The target is a DUF4258 domain-containing protein from an Acidobacteriota bacterium.

Target sequence: MKIIYPPYVLKRMIERNITVAEVRDTLENGELIEEYKADVPPRYLMLGRQGARPIHVVGEDDLIADETTVVTAYEPDAKRWKAGFRERKR

Starting antibody Fv, numbered sequentially along each chain: VH: EVKLVESGGGLVKPGGSLKLSCAASGFTINEYSMSWVRQTPEKRLEWVVSIFHNGKTAYLDSVKGRFTVSRDNARNILYLQMTSLRSEDTAMYFCARPTYFDGEDPEYTWVWGAGTSVTVSS VL: DVLMTQTPLSLPVSLGDQASISCRSSQTLLDSLGKSYVDWFLQKPGQSPKLLIYKTSNRASGVPDRFSGSGSGTDFTLKISRVEAEDLGVYYCFQADDYPFTFGGGTKLEIK

All structures and mutation effects described here come from computation, and none has been measured experimentally.

Trial 1 changes the starting design, the initial template, by heavy-chain S to W at position 33, light-chain L to K at 33 and light-chain Y to W at 37. Predicted binding is greatly reduced. In the template, the serine hydrogen-bonds to target D39, the leucine lies against target L32, I33 and E34, and the tyrosine meets target E35 and K37. The variant cannot be docked reliably, so the cause is unresolved.

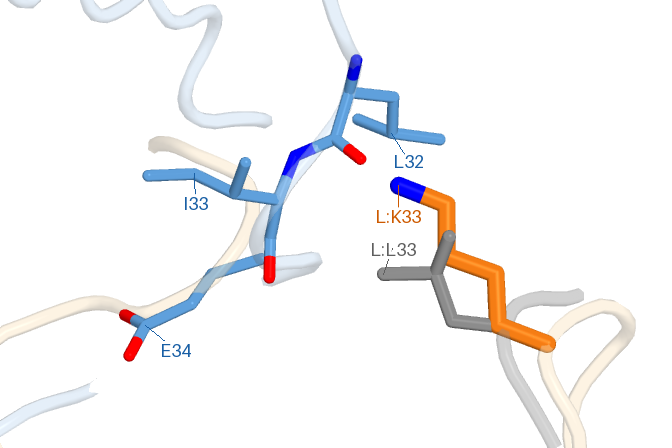
Light-chain L to K at position 33 is overlaid on the template pose beside target L32, I33 and E34, with the old side chain gray, the new one orange and target residues blue. In every panel, a dashed line is a polar contact in that particular model; only those that persist from model to model count as bonds in the text.

Trial 2 combines heavy-chain F to K at position 101 and G to F at 103 with light-chain L to Y at 33 and Y to L at 54. Computed binding goes down sharply, and no dependable pose emerges. The lysine may suit the site poorly, since it puts a positive charge where a ring rested on target Y36, R43 and V58. Any of the other mutations could also contribute.

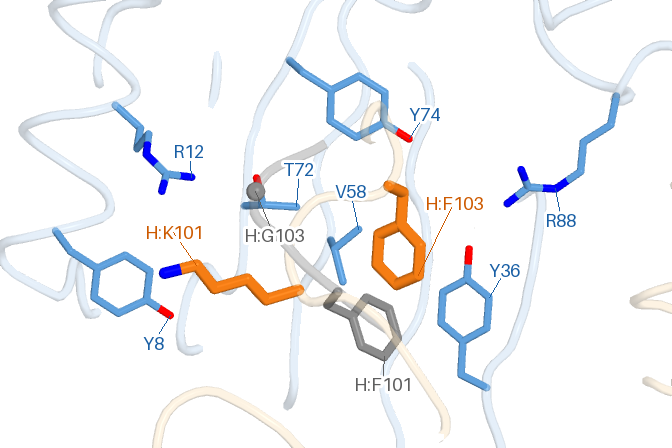
Heavy-chain F to K at position 101 and G to F at 103 are shown with target Y8, R12, Y36, V58 and Y74.

Trial 3 makes one mutation, heavy-chain E to W at position 107 in CDR-H3. Predicted binding is essentially unchanged. A salt bridge to target R80 gives way to a glancing contact, suggesting that this charge pair is dispensable or is offset by new light-chain hydrogen bonds to the target backbone.

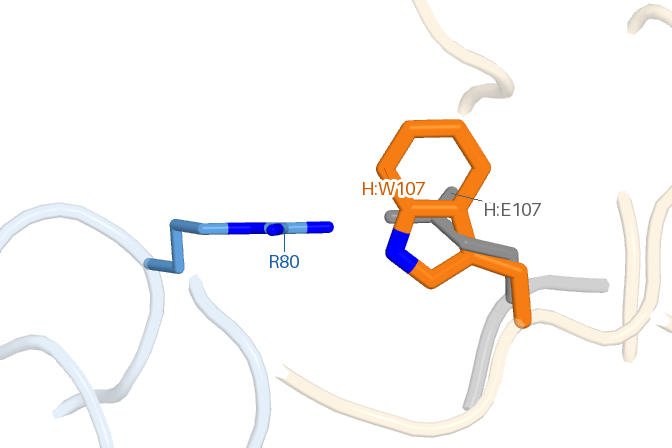
Heavy-chain E to W at position 107 is shown with target R80.

Trial 4 introduces heavy-chain E to G at position 104, P to N at 106 and E to Y at 107. The variant is level with the template by the score and is not kept. The glutamates' salt bridges to target R16 and R80 disappear, as does the proline's packing against target Y74. The asparagine hydrogen-bonds to target R80 and the light chain gains contacts, which may compensate.

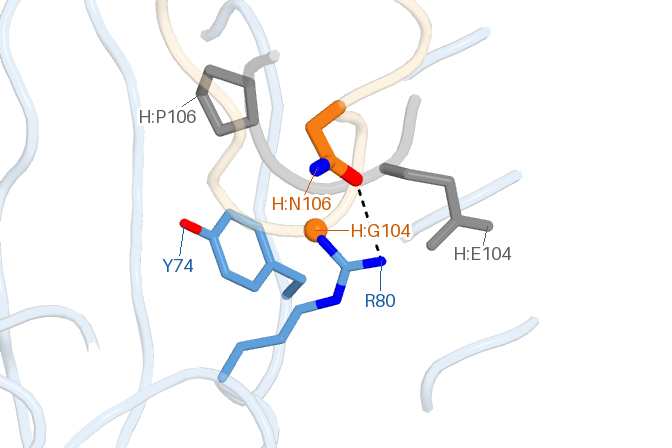
Heavy-chain P to N at position 106 and E to G at 104 appear with target Y74 and R80, with the template overlaid on the new pose.

Trial 5 joins heavy-chain H to Y at position 53 and E to Y at 107 with light-chain S to E at 32. Predicted affinity decreases, and the pose is uncertain. The original histidine hydrogen-bonds to target E60, and the serine to target E35. A glutamate in place of that serine would plausibly repel its acidic partner.

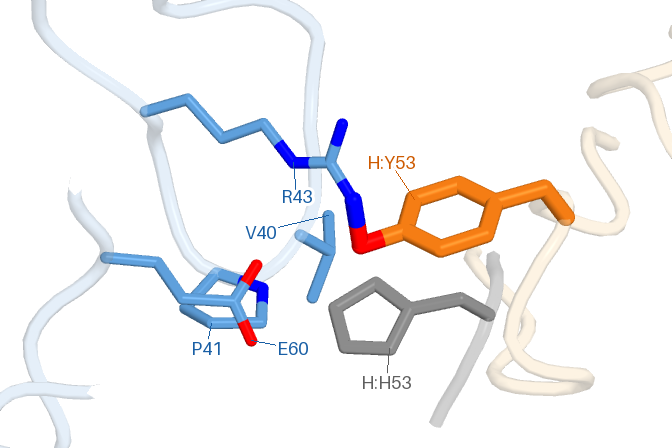
Heavy-chain H to Y at position 53 is shown with target V40, P41, R43 and E60.

Trial 6 tests heavy-chain S to G at position 33 with light-chain D to I at 31, L to F at 33 and D to M at 97. By the model, this variant is far less likely to bind, and it has no reliable placement. Glycine lacks the hydroxyl that bonds to target D39, and methionine cannot form the salt bridge to target K37. Any relief from removing the aspartate near target E35 appears to be outweighed.

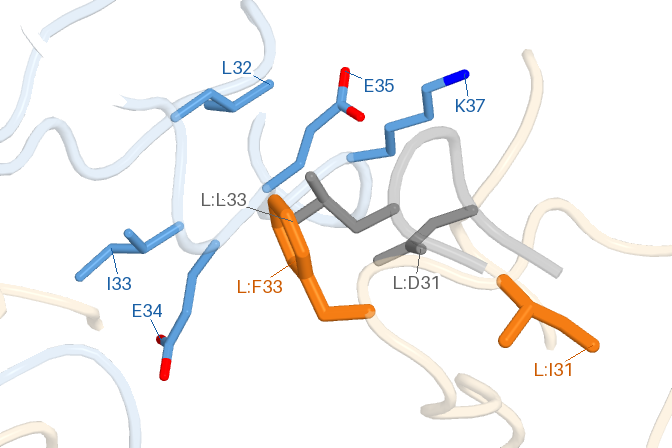
Light-chain L to F at position 33 and D to I at 31 appear with target L32, I33, E34, E35 and K37.

Trial 7 makes heavy-chain E to I at position 104, with light-chain L to Q at 33 and K to Y at 55. The result is inferior by the score. Salt bridges to target R16 and E34 are lost, although the tyrosine still contacts target E34 and E35. The polar glutamine reaches only target L32, and may cover this strand less well than leucine.

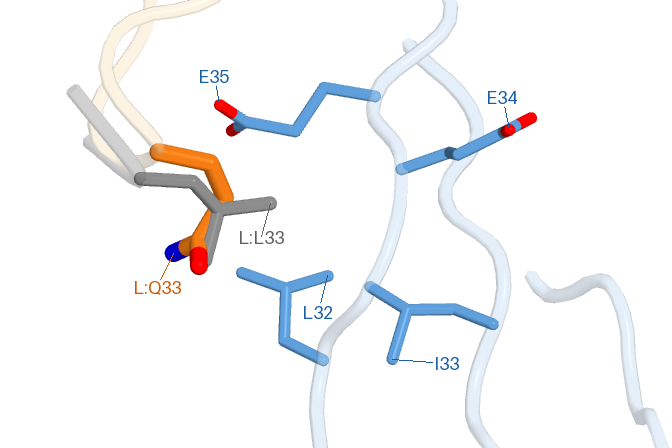
Light-chain L to Q at position 33 is shown with target L32, I33, E34 and E35.

Trial 8 changes light-chain Y to W at position 54, a framework site. Predicted binding is improved, and the variant becomes the template. Both rings lie against target R88, but the larger indole probably offers the arginine a better surface for stacking and cation–π interaction. The gain comes despite the loss of heavy-chain contacts with target Y36, D39 and T72.

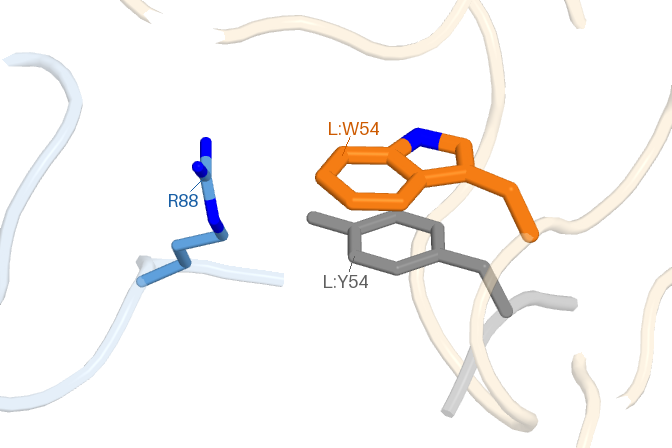
Light-chain Y to W at position 54 is shown with target R88.

Trial 9 combines heavy-chain F to K at position 52, Y to F at 100 and F to V at 101 with light-chain D to Y at 31. Predicted affinity decreases steeply, with no trustworthy pose. The two replaced phenylalanines cover target V40, Y36 and V58 in the template. Lost hydrophobic packing is one possible cause, although no mutation is isolated.

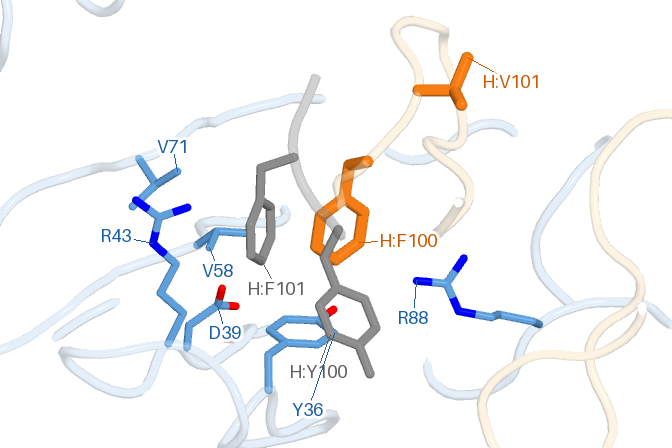
Heavy-chain Y to F at position 100 and F to V at 101 are overlaid on the template pose near target Y36, D39, R43 and V58.

Trial 10 introduces heavy-chain N to F at position 54 and F to Y at 101, with light-chain D to S at 97. Computed binding goes down. The pose shifts, and the new phenylalanine settles against target P6, E60, T69 and V71. This added packing apparently fails to repay the loss of the salt bridge to target K37, the ring contact with target V58, and the hydrogen bond from heavy-chain H53 to target E60.

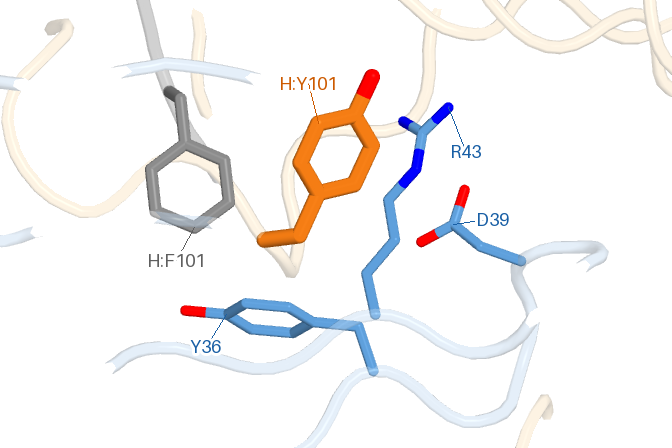
Heavy-chain F to Y at position 101 appears with target Y36, D39 and R43, with the template overlaid on the new pose.

Trial 11 changes heavy-chain P to F at position 106. Predicted affinity is about the same, and the template stays. The proline rests on target Y74, whereas the phenylalanine also reaches target Y36 and V58. Heavy-chain F101 meanwhile loses its contact with target Y36, so the two rings may compete for one surface.

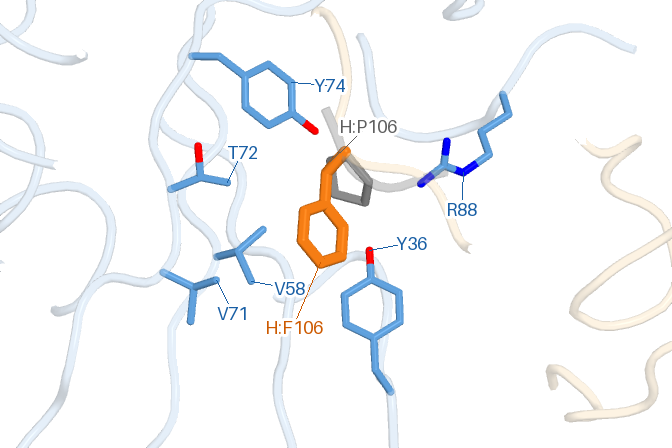
Heavy-chain P to F at position 106 is shown with target Y36, V58, Y74 and R88.

Trial 12 tests heavy-chain D to G at position 105 and P to T at 106, with light-chain W to Y at 54. Predicted binding is reduced. Glycine gives up a salt bridge to target R80, and threonine lies against that arginine instead of target Y74. The light-chain mutation reverses trial 8, which probably accounts for at least part of the decline.

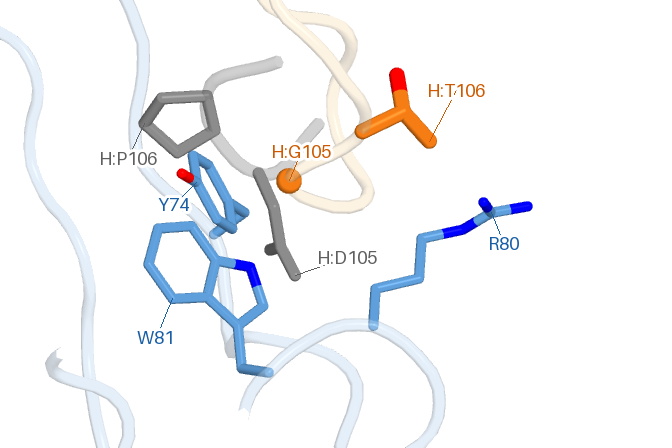
Heavy-chain P to T at position 106 and D to G at 105 appear with target Y74, R80 and W81, with the template overlaid on the new pose.

Trial 13 combines heavy-chain H to Y at position 53 with light-chain S to E at 32 and A to R at 96. The variant is far inferior by the score and cannot be placed with confidence. As in trial 5, the hydrogen-bond partners of target E60 and E35 are replaced. The long arginine may also fit poorly beside target A38, which the alanine only grazes.

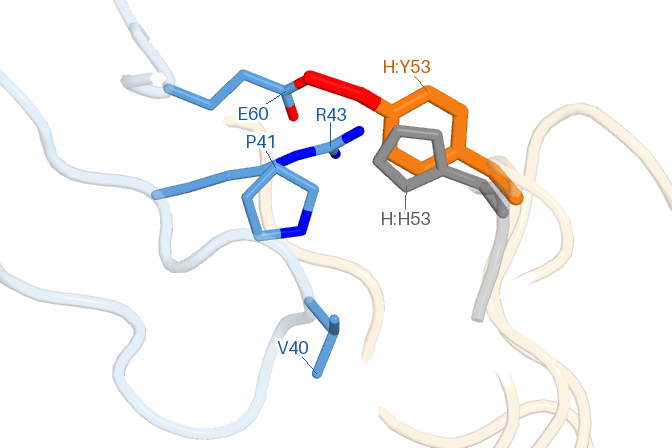
Heavy-chain H to Y at position 53 appears among target V40, P41, R43 and E60.

Trial 14 makes heavy-chain G to I at position 103 and E to W at 107, with light-chain Y to W at 37 and S to T at 57. Predicted affinity increases, and all four mutations enter the template. Where the old residues made little or no contact, heavy-chain I103 meets target R12 and R16, heavy-chain W107 lies on target R80, and light-chain W37 covers target Y36 and A38. The threonine only brushes target R90. Broader packing is the likely benefit, but the credit cannot be divided, and heavy-chain W107 alone is neutral in trial 3.

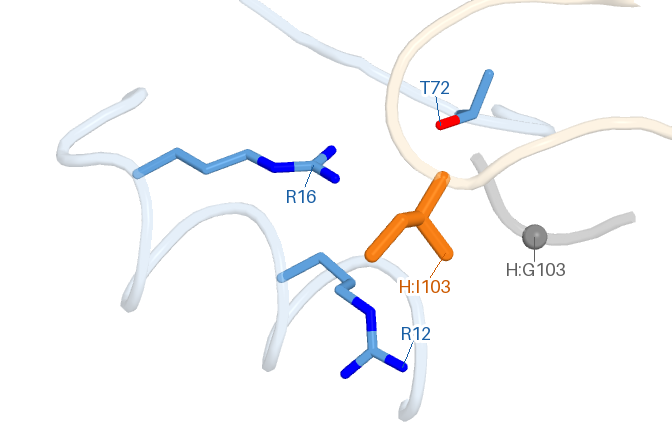
Heavy-chain G to I at position 103 is shown with target R12, R16 and T72.

Trial 15 introduces heavy-chain F to D at position 101 and P to F at 106, with light-chain A to L at 96. Computed binding goes up markedly, making this variant the template. Heavy-chain D101 has no lasting target contact, while heavy-chain F106 spreads over target Y36, V58, T72 and Y74. The leucine sits against target A38, and heavy-chain D102 takes over from its neighbour I103 at target R12 and R16. Because the new phenylalanine alone is neutral in trial 11, removing the competing ring may be what lets it help, although the leucine or the trial 14 mutations could also matter.

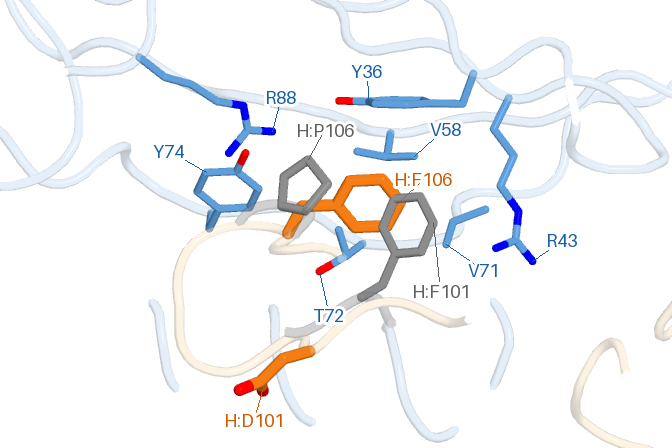
Heavy-chain P to F at position 106 and F to D at 101 appear with target Y36, R43, V58, T72 and Y74.

Trial 16 changes light-chain L to R at position 30, K to H at 55 and T to Q at 57. The variant is less likely to bind, by the model. The leucine's backbone hydrogen bond to target K37 is lost, and histidine seems too short to reproduce the lysine's contacts with target Y36 and the E35 backbone. A hydrogen bond from the glutamine to target R90 apparently does not make up the difference.

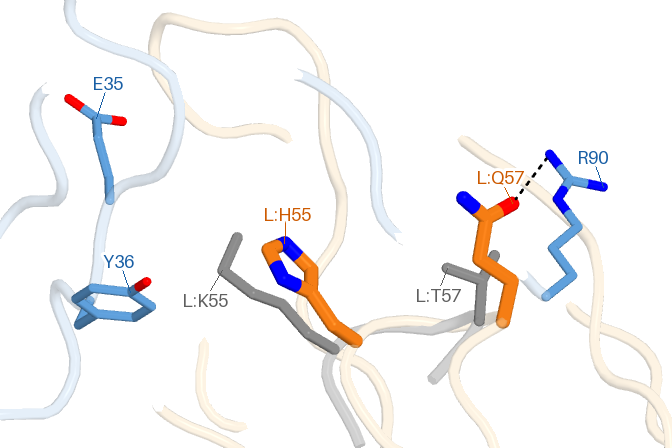
Light-chain K to H at position 55 and T to Q at 57 are shown with target E35, Y36 and R90.

Trial 17 joins heavy-chain H to Y at position 53 with light-chain L to F at 33 and D to Y at 97. Predicted binding is strongly reduced. The first two replacements preserve their predecessors' contacts, while light-chain Y97 trades the salt bridge to target K37 for a hydrogen bond. Losing that charge pair may matter, as may losing the bond from heavy-chain D105 to target R88, but the contacts do not fully explain so large a drop.

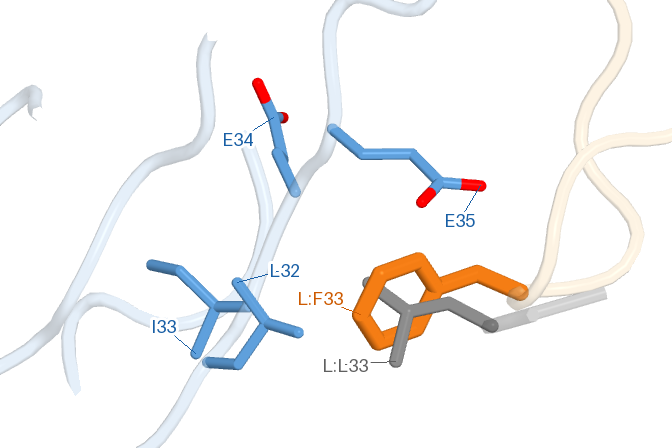
Light-chain L to F at position 33 is shown with target L32, I33, E34 and E35.

The best design overall is that of trial 15, which is far superior to the start by the score and has a confidently modelled interface. Its mutated residues are heavy-chain D101, I103, F106 and W107, and light-chain W37, W54, T57 and L96.

Final sequence: VH: EVKLVESGGGLVKPGGSLKLSCAASGFTINEYSMSWVRQTPEKRLEWVVSIFHNGKTAYLDSVKGRFTVSRDNARNILYLQMTSLRSEDTAMYFCARPTYDDIEDFWYTWVWGAGTSVTVSS VL: DVLMTQTPLSLPVSLGDQASISCRSSQTLLDSLGKSWVDWFLQKPGQSPKLLIWKTTNRASGVPDRFSGSGSGTDFTLKISRVEAEDLGVYYCFQLDDYPFTFGGGTKLEIK

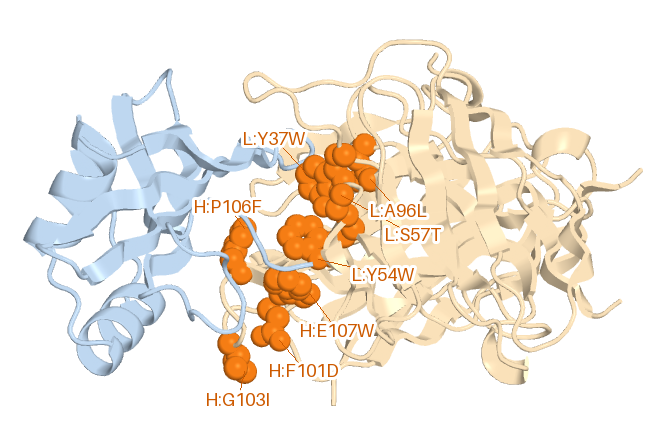
The whole final complex is shown with the target pale blue, the binder pale orange and the side chains that differ from the start as orange spheres.

The predictions favor a binder that lays large nonpolar side chains on this target while keeping a few polar anchors. The clearest case is tryptophan at light-chain position 54 against target R88, the only mutation shown to improve computed binding by itself. Combined mutations support phenylalanine at heavy-chain 106 on target Y36, V58, T72 and Y74, with a small polar residue at heavy-chain 101. They also support tryptophan at light-chain 37 and leucine at light-chain 96 around target A38.

The favored anchors, likewise inferred from combined mutations, are light-chain D97 opposite target K37, light-chain S32 and K55 at target E35, heavy-chain H53 at target E60, and heavy-chain D105 near target Y74 and R80. Leucine at light-chain 33 is also worth keeping along the target strand from L32 to E35. The salt bridges of heavy-chain E104 and E107 appear expendable. The predictions disfavor designs that put glutamate at light-chain 32 beside target E35 or remove the acidic partner of target K37, and they show no gain from having phenylalanine at both heavy-chain 101 and 106.